# Fitting a nanobody to a Uma2 family endonuclease

This site on a Uma2 family endonuclease from Bacillaceae poses a mixed chemical problem. Aromatic and small hydrophobic side chains lie among amides and charges, many on loops, so a binder has to cover greasy surface while satisfying the polar groups it takes away from water. All structures and outcomes here are computed rather than measured.

Target: MNPESSKLYTYADYVQWDGRWELIDGKAYNMSPSPTWEHQFAVMELSFAFRSHFQNKNCYVAIAPFDVRLSESDDYTYAKHVVQPDISVICNRNNLTPNGCLDAPTLIVEVLSPSTALKVYLII

Starting nanobody: QVQLQESGGGLVQAGGSLRLSCAVSGSTSNVRIFDWYRQAPGKQRELVASLYRDDDEQYADSVKGRFTITRDNAKNTVYLQMNSLKPEDTAVYYCHAYSGDGSGPKSADTYWGQGTQVTVSS

This is the structural model for those sequences.
């Protein structure tokens, strides 16, 4: 029996699941266990720096858990990409909903393992 | 098991308004998304509006600013308020729902109503 990894999911499926997940190209990935204190500290320090920098620039700074929906069409209920960046900066407020961000944020930051906790991963 | 029954369709002149209702019954505690779809004769069924958690609304571009989806949890009813109706809005309108039991990853269960006709005359 093949695992459900061959099944493609959308945000409409994702919101029915307990636990923490991401969707990449319709495939579900279970998120890592709770972060270390070092990861939490790095996220807090970086988020403070970003909030301070952006506070007068009409941008919103969010920290995980925070859903970012990416879709090839404007049908975000059926988005095949749902990610939870550690930090997101959103300067287009029209992309904000009560349940996260539609489309790519202005900037995202991923804080990696404890040995690389200060590395900043930028994909925007 | 979820049952959906639409009502409120009818004939209306262009520029008019209608409110569609979708009565929701059965095992409703795990229904987190409601949609309205429509299908005009000879066309494919299209998504019109989606509502997630009573506050995350998405609309097709063709209806943005004219249509509003809402939910009344006390009445177990989902509404589609349609204002500034155009002849192009003439279609059968369907209520649609997604549910799950929290387990996953798996596809949500989906449910359809039987539809209600909306006819907009010029």
């Amino acid at each position: 029996m093949n695992p459900e990894s061959s099944k493609l999911y959308t945000y409409a499926d994702y919101v029915q699941w307990d636990g923490r997940w991401e969707l990449i190209d319709g495939k579900a990935y279970n998120m890592s266990p709770s972060p270390t204190w070092e990861h939490q500290f790095a996220v807090m320090e970086l988020s403070f720096a970003f909030r301070s920098h952006f506070q007068n620039k009409n941008c919103y700074v969010a920290i995980a858990p925070f859903d970012v929906r990416l879709s090839e069409s404007d049908d975000y209920t059926y988005a095949k990409h749902v990610v939870q960046p550690d930090i997101s900066v959103i300067c287009n407020r029209n992309n904000l909903t009560p349940n996260g961000c539609l489309d790519a944020p202005t900037l995202i930051v991923e804080v990696l393992s404890p040995s690389t906790a200060l590395k900043v991963y930028l994909i925007i | 098991q979820v049952q959906l029954q639409e009502s409120g369709g009818g004939l209306v002149q262009a520029g008019g308004s209608l409110r569609l209702s979708c009565a929701v019954s059965g095992s409703t505690s795990n229904v987190r998304i409601f949609d309205w779809y429509r299908q005009a004769p000879g066309k494919q069924r299209e998504l019109v509006a989606s509502l997630y958690r009573d506050d995350d609304e998405q609309y097709a571009d063709s209806v943005k600013g004219r249509f509003t989806i809402t939910r009344d949890n006390a009445k177990n009813t989902v509404y589609l308020q349609m204002n500034s109706l155009k002849p192009e809005d003439t279609a059968v309108y369907y209520c649609h729902a997604y549910s799950g039991d929290g387990s996953g990853p798996k596809s949500a269960d989906t449910y359809w109503g039987q539809g209600t006709q909306v006819t907009v005359s010029s």

Numbering runs sequentially along each chain rather than following an antibody scheme. Each candidate is built on, and compared with, the best design so far, called the reference.

## 1. Y52F/D55T/S107E

In the binder's CDR2, Tyr52 lies against target Tyr11, Val15 and Asn99, while Asp55 touches Pro98 and hydrogen-bonds to Asn99. Ser107 in CDR3 grazes target Lys7, Tyr9 and Asp13.

This candidate is predicted to be far looser than the reference. No reliable bound arrangement emerges, and the blame cannot be divided among the swaps.

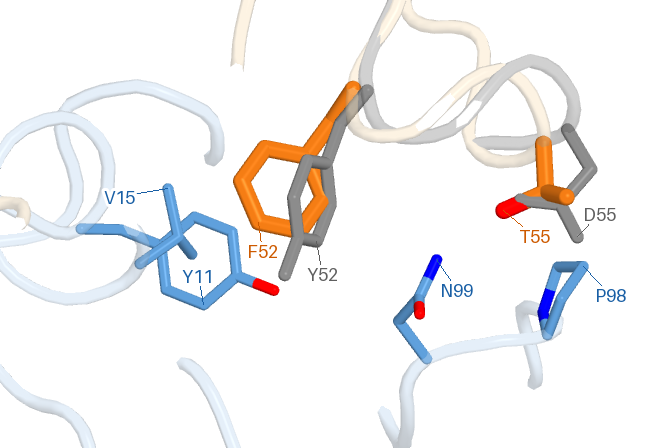
Y52F and D55T laid onto the earlier pose, with old side chains gray, new ones orange, and target Tyr11, Val15, Pro98 and Asn99 blue. These views use one predicted model apiece and draw its polar contacts as dashes; only those that persist from model to model count as bonds in the text.

## 2. Y98F

Tyr98 in CDR3 rests against target Ala12 and Tyr78 and hydrogen-bonds to the latter.

The swap greatly weakens predicted affinity, leaving no trustworthy complex. Only a hydroxyl has been removed, which suggests that its hydrogen bond matters in the starting design.

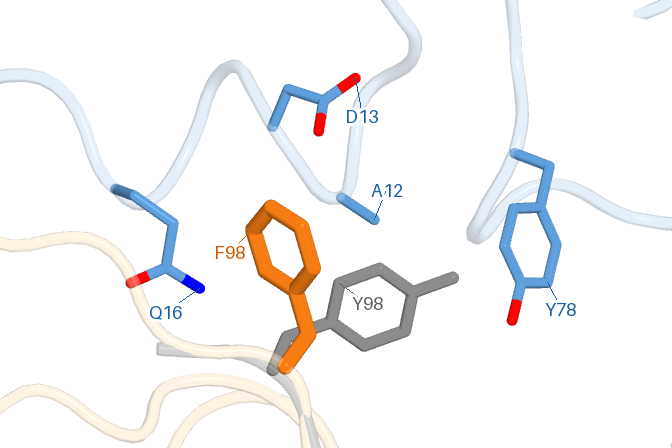
Y98F overlaid on the earlier pose beside target Ala12, Asp13, Gln16 and Tyr78.

## 3. Y52I

Binder Tyr52, whose ring meets target Tyr11, Val15 and Asn99, becomes a smaller, branched residue.

Binding is expected to increase, and Y52I is carried forward. Ile52 keeps the Tyr11 and Val15 contacts but no longer leans on Asn99. Binder Arg32 gains interactions with target Val15 and Gln16 and a salt bridge to Asp18, although binder Asp35 and Ser50 lose contacts. The compact side chain may let CDR1 settle closer.

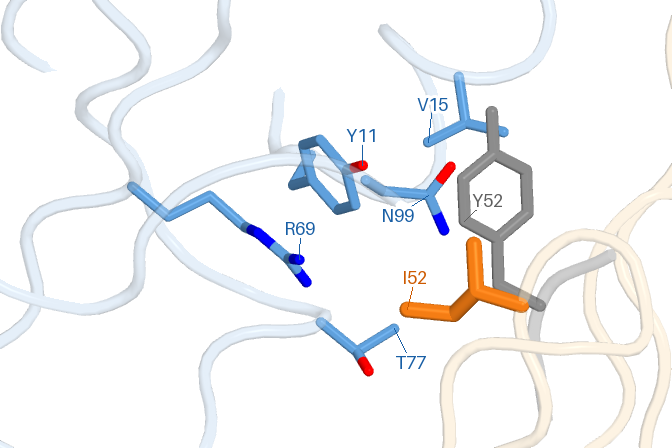
Y52I among target Tyr11, Val15, Arg69, Thr77 and Asn99.

## 4. I52P

Proline replaces the binder's new Ile52, which covers target Tyr11 and Val15.

The prediction is much looser binding, with no dependable pose. Proline restricts the backbone and lacks an amide hydrogen, so it probably distorts CDR2.

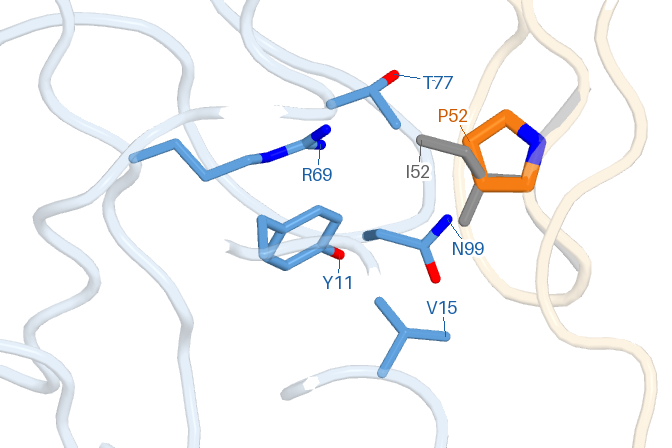
I52P placed on the earlier pose near target Tyr11, Val15, Arg69, Thr77 and Asn99.

## 5. D55G/Y98W/S107G

Binder Asp55 touches target Pro98, binder Tyr98 contacts Ala12 and bonds to Tyr78, and binder Ser107 skims Lys7, Tyr9 and Asp13.

Together these swaps weaken predicted affinity. Trp98 preserves the packing without the hydrogen bond, Gly55 hardly reaches Pro98, and Gly107 stays peripheral. The salt bridge from binder Arg32 also goes. Extra bulk or added glycine flexibility could be responsible.

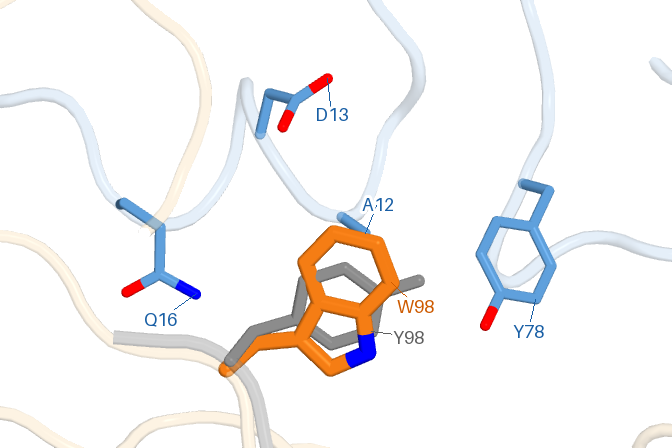
Y98W with target Ala12, Asp13, Gln16 and Tyr78.

## 6. N30Y/D35M/Y98F

In CDR1, Asn30 just brushes target Gln16 and Asp35 has no steady partner. Binder Tyr98 still engages target Ala12 and Tyr78.

Binding is expected to stay about level, so the reference stands. Tyr30 remains marginal, Met35 reaches target Thr77, and Phe98 keeps the ring contacts without the hydrogen bond. Compare candidate 2: the cost of losing that hydroxyl apparently depends on the surrounding sequence.

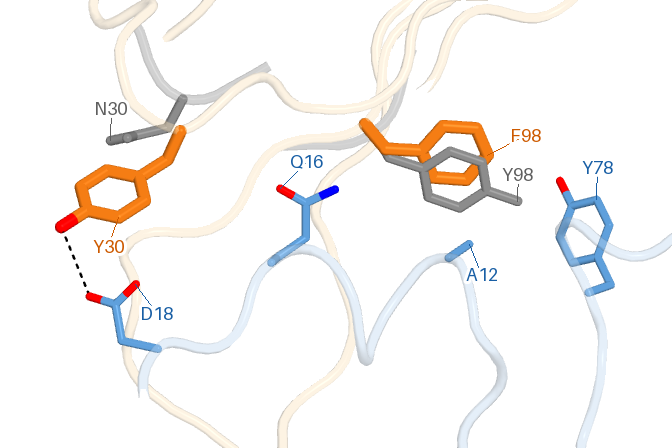
Y98F and N30Y with target Ala12, Gln16, Asp18 and Tyr78.

## 7. D55V/D56E/Y98F

Binder Asp55 sits on target Pro98. Its neighbor Asp56 forms a salt bridge with target Arg69 and hydrogen-bonds to Thr97 and Asn99. Binder Tyr98 offers its hydroxyl to target Tyr78.

This combination is predicted to be tighter and becomes the reference. Val55 retains the Pro98 contact, Glu56 retains the polar network, and Phe98 packs without hydrogen bonding. Valine may suit proline's nonpolar ring, and glutamate may reach its partners more comfortably, but no swap can be credited individually.

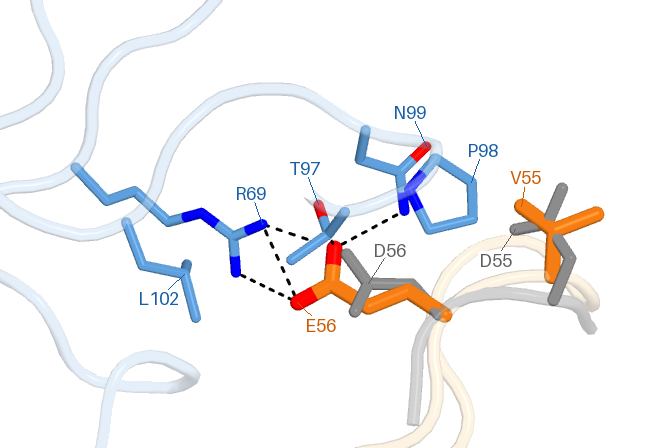
D56E and D55V against target Arg69, Thr97, Pro98, Asn99 and Leu102.

## 8. E56W

Binder Glu56 pairs with target Arg69 and hydrogen-bonds to Thr97 and Asn99.

Tryptophan sharply lowers predicted affinity, and the nanobody cannot be placed with confidence. A bulky, neutral indole presumably cannot stand in for a carboxylate in this polar network.

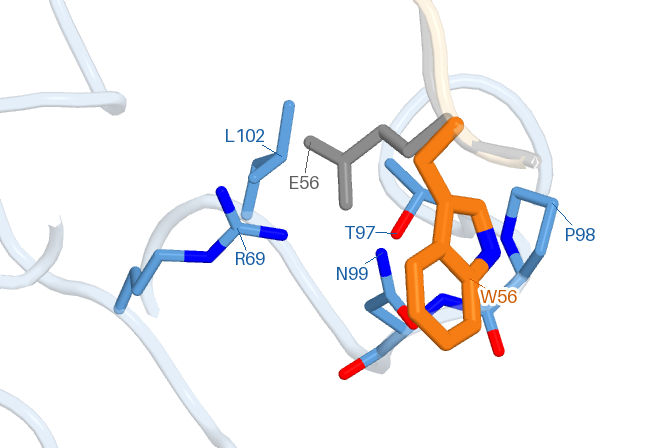
E56W superimposed on the earlier pose with target Arg69, Thr97, Pro98, Asn99 and Leu102.

## 9. P105A

Pro105 in CDR3 nestles among target Tyr9, Trp17, Trp21 and Ala28, with its backbone hydrogen-bonded to Tyr9.

With alanine there, binding is expected to fall steeply, and no convincing complex forms. Proline likely both fills this aromatic pocket and stiffens the loop, jobs that alanine does poorly.

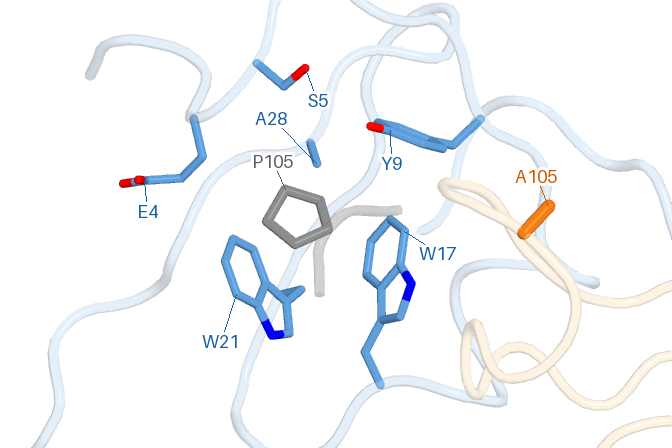
P105A on the earlier pose, surrounded by target Glu4, Ser5, Tyr9, Trp17, Trp21 and Ala28.

## 10. S107D

Binder Ser107 makes only glancing contact with target Tyr9 and Asp13.

The candidate is predicted to be roughly indistinguishable from the reference and is not kept. Asp107 gains a salt bridge to target Lys7 but also approaches the negative Asp13, so attraction and repulsion may cancel.

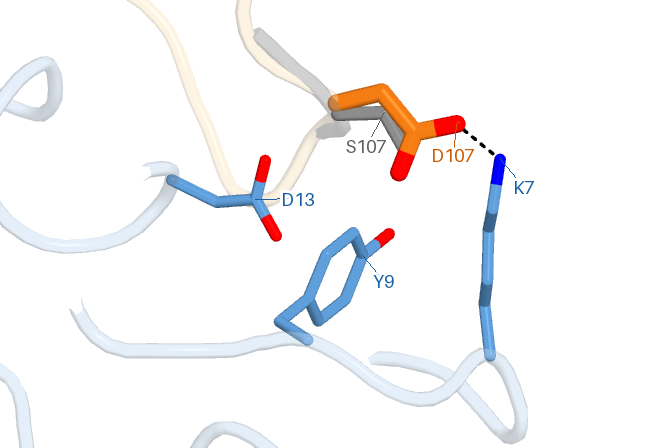
S107D beside target Lys7, Tyr9 and Asp13.

## 11. P105Y

Tyrosine replaces binder Pro105 in the pocket lined by target Tyr9, Trp17, Trp21 and Ala28.

Modelled affinity drops greatly, without a reliable pose. Since smaller alanine also fares badly, the requirement seems to be proline's particular shape and backbone constraint.

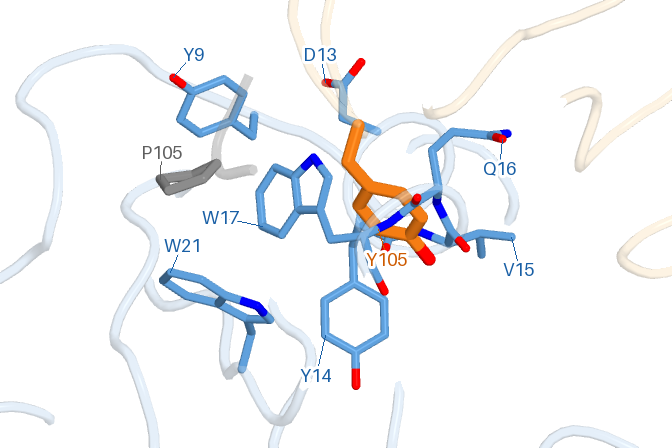
P105Y laid over the earlier pose with target Tyr9, Trp17, Trp21 and nearby residues.

## 12. F98Q

Binder Phe98 lies against target Ala12 and Tyr78, with no polar group on its side chain.

Binding is expected to increase, and F98Q joins the reference. Gln98 gives up Ala12 but both touches and hydrogen-bonds to Tyr78, while its backbone bonds to target Gln16. Framework Tyr37 and Leu47 also close against Tyr78. A slimmer polar side chain plausibly restores the hydrogen bond while making room for these neighbors.

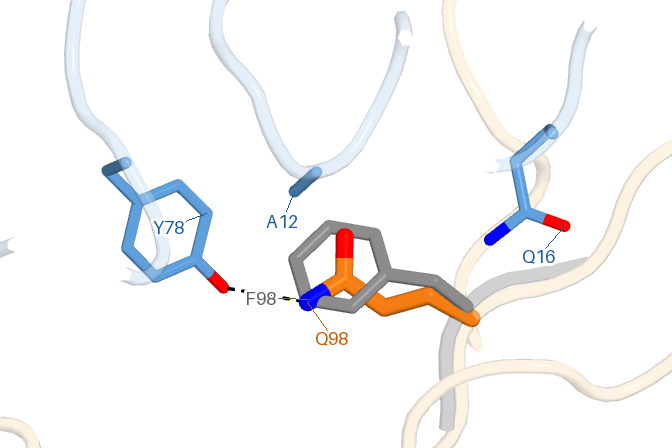
F98Q with target Ala12, Gln16 and Tyr78.

## 13. R53Y/G100D/S107R

Arg53 in CDR2 contacts target Val15 and bonds to its backbone. In CDR3, the Gly100 backbone bonds to target Gln16, and Ser107 now bonds to target Lys7.

This set is predicted to bind far more loosely, with no credible placement. Losing the arginine contact, crowding the loop, or putting positive charge beside Lys7 could each contribute.

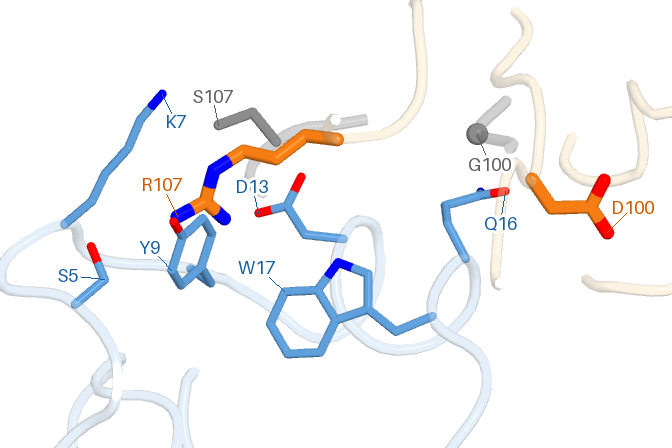
S107R and G100D overlaid on the earlier pose near target Ser5, Lys7, Tyr9, Asp13, Gln16 and Trp17.

## 14. R32K/S103N/S107F

Binder Arg32 lies along target Val15 and Gln16, bonds to the Val15 backbone and pairs with Asp18. In CDR3, Ser103 grazes target Trp17 and Ser107 bonds to target Lys7.

These swaps leave predicted affinity about as it is, and none is retained. Lys32 keeps the contacts apart from the salt bridge, Asn103 stays marginal, and Phe107 spreads over target Lys7, Leu8 and Tyr9. New packing may offset the lost polar interactions.

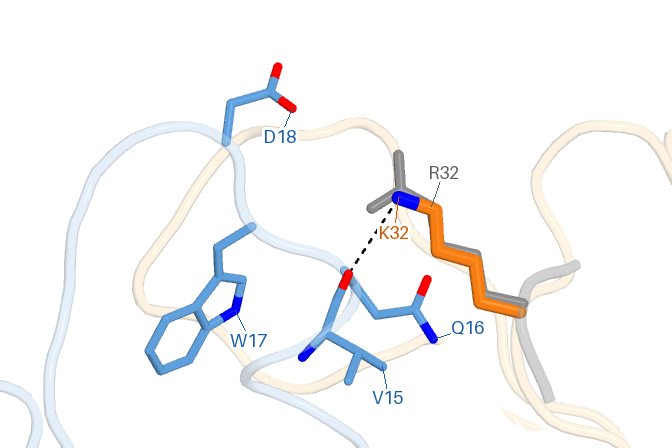
R32K alongside target Val15, Gln16, Trp17 and Asp18.

## 15. E56G

Binder Glu56, the partner of target Arg69, Thr97 and Asn99, becomes glycine.

Binding is expected to decrease greatly, and no pose is dependable. Glycine cannot be too bulky, so this result and E56W together point to a need for the carboxylate, although loop flexibility may also contribute.

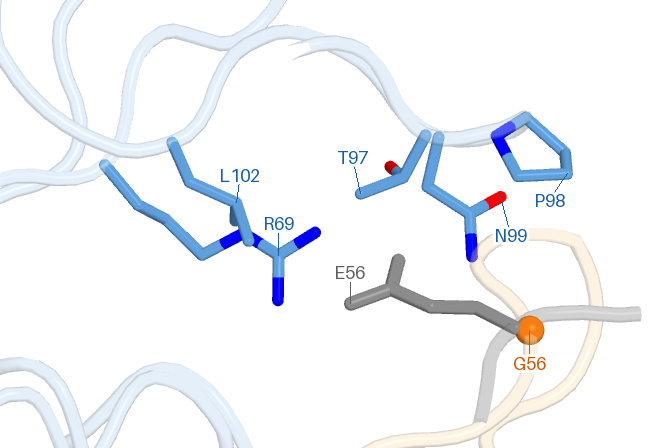
E56G set on the earlier pose with target Arg69, Thr97, Pro98, Asn99 and Leu102.

## 16. G100N

Binder Gly100 hydrogen-bonds to target Gln16 through its backbone.

The swap is predicted to loosen binding. Asn100 touches Gln16, but the backbone bond is gone, as is the packing of binder Tyr37 against target Tyr78. Glycine probably permits a close approach that a side chain disturbs.

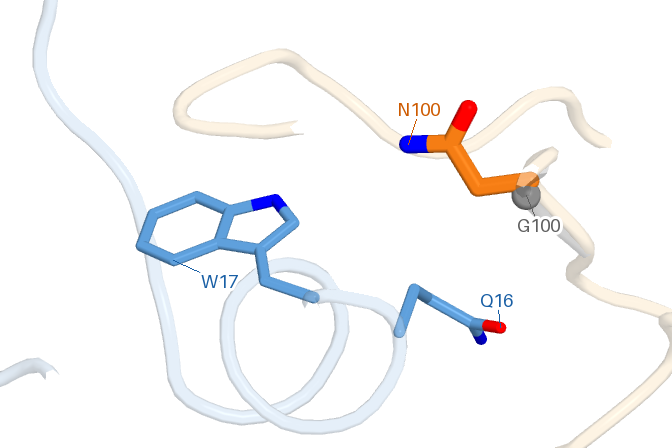
G100N next to target Gln16 and Trp17.

## 17. S99K/G102A/A108D

In CDR3, Ser99 brushes target Gln16, and Gly102 bonds backbone to backbone with target Asp18. Binder Ala108 rests on Gln16 and bonds through its backbone to target Asp13.

The combination greatly weakens predicted affinity and is dropped. Lys99 finds no steady partner, and Ala102 preserves its backbone bond. Asp108 loses its own and puts negative charge near Asp13, while binder Tyr37 releases target Tyr78. Repulsion is a plausible cause, though no candidate isolates it.

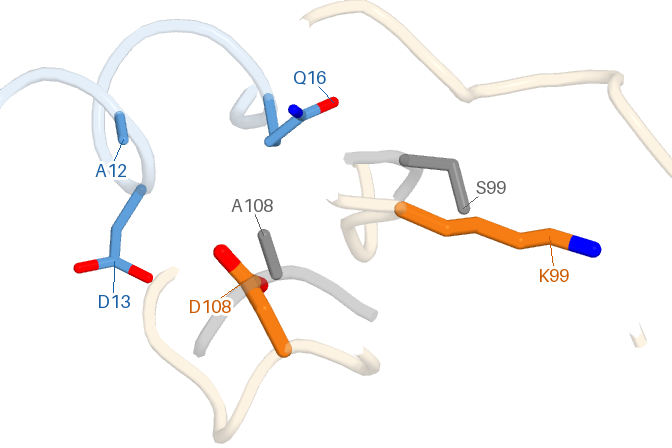
A108D and S99K with target Ala12, Asp13 and Gln16.

## What this target wants from a binder

The best design is candidate 12, which carries Y52I/D55V/D56E/Y98Q relative to the start and is predicted to bind far better.

Final nanobody: QVQLQESGGGLVQAGGSLRLSCAVSGSTSNVRIFDWYRQAPGKQRELVASLIRDVEEQYADSVKGRFTITRDNAKNTVYLQMNSLKPEDTAVYYCHAQSGDGSGPKSADTYWGQGTQVTVSS

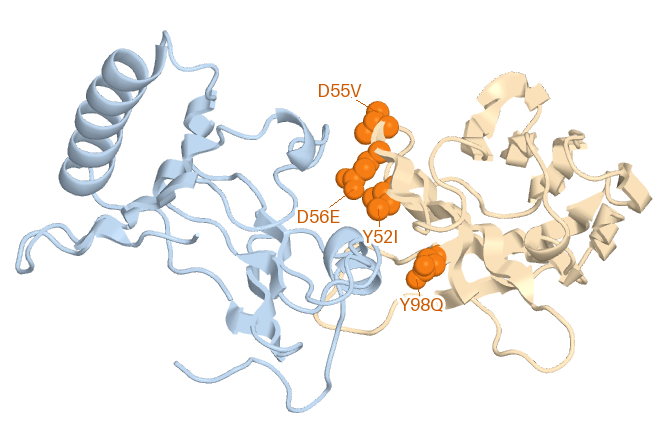
The whole final complex, with the target pale blue, the binder pale orange and side chains that differ from the start as orange spheres.

In CDR2, the predictions favor a compact hydrophobe at 52 against target Tyr11, and a carboxylate at 56 facing target Arg69, Thr97 and Asn99. Valine at 55 fits beside target Pro98, though it is never tested alone. Binder Arg32 and Arg53 hold target Val15, and lysine at 32 is tolerated in combination.

In CDR3, they favor proline at 105 in the aromatic pocket, glycine at 100 for its backbone bond, and glutamine at 98, which joins framework Tyr37 and Leu47 around target Tyr78. Binder Gly102, Lys106 and Ala108 add backbone hydrogen bonds, so loop shape probably matters greatly. Position 107 is more permissive, but its new contacts bring no clear predicted gain.

The predictions argue against proline at 52, removing the acid at 56, and replacing Gly100 or Pro105. More tentatively, they also discourage negative charge at 108, next to target Asp13.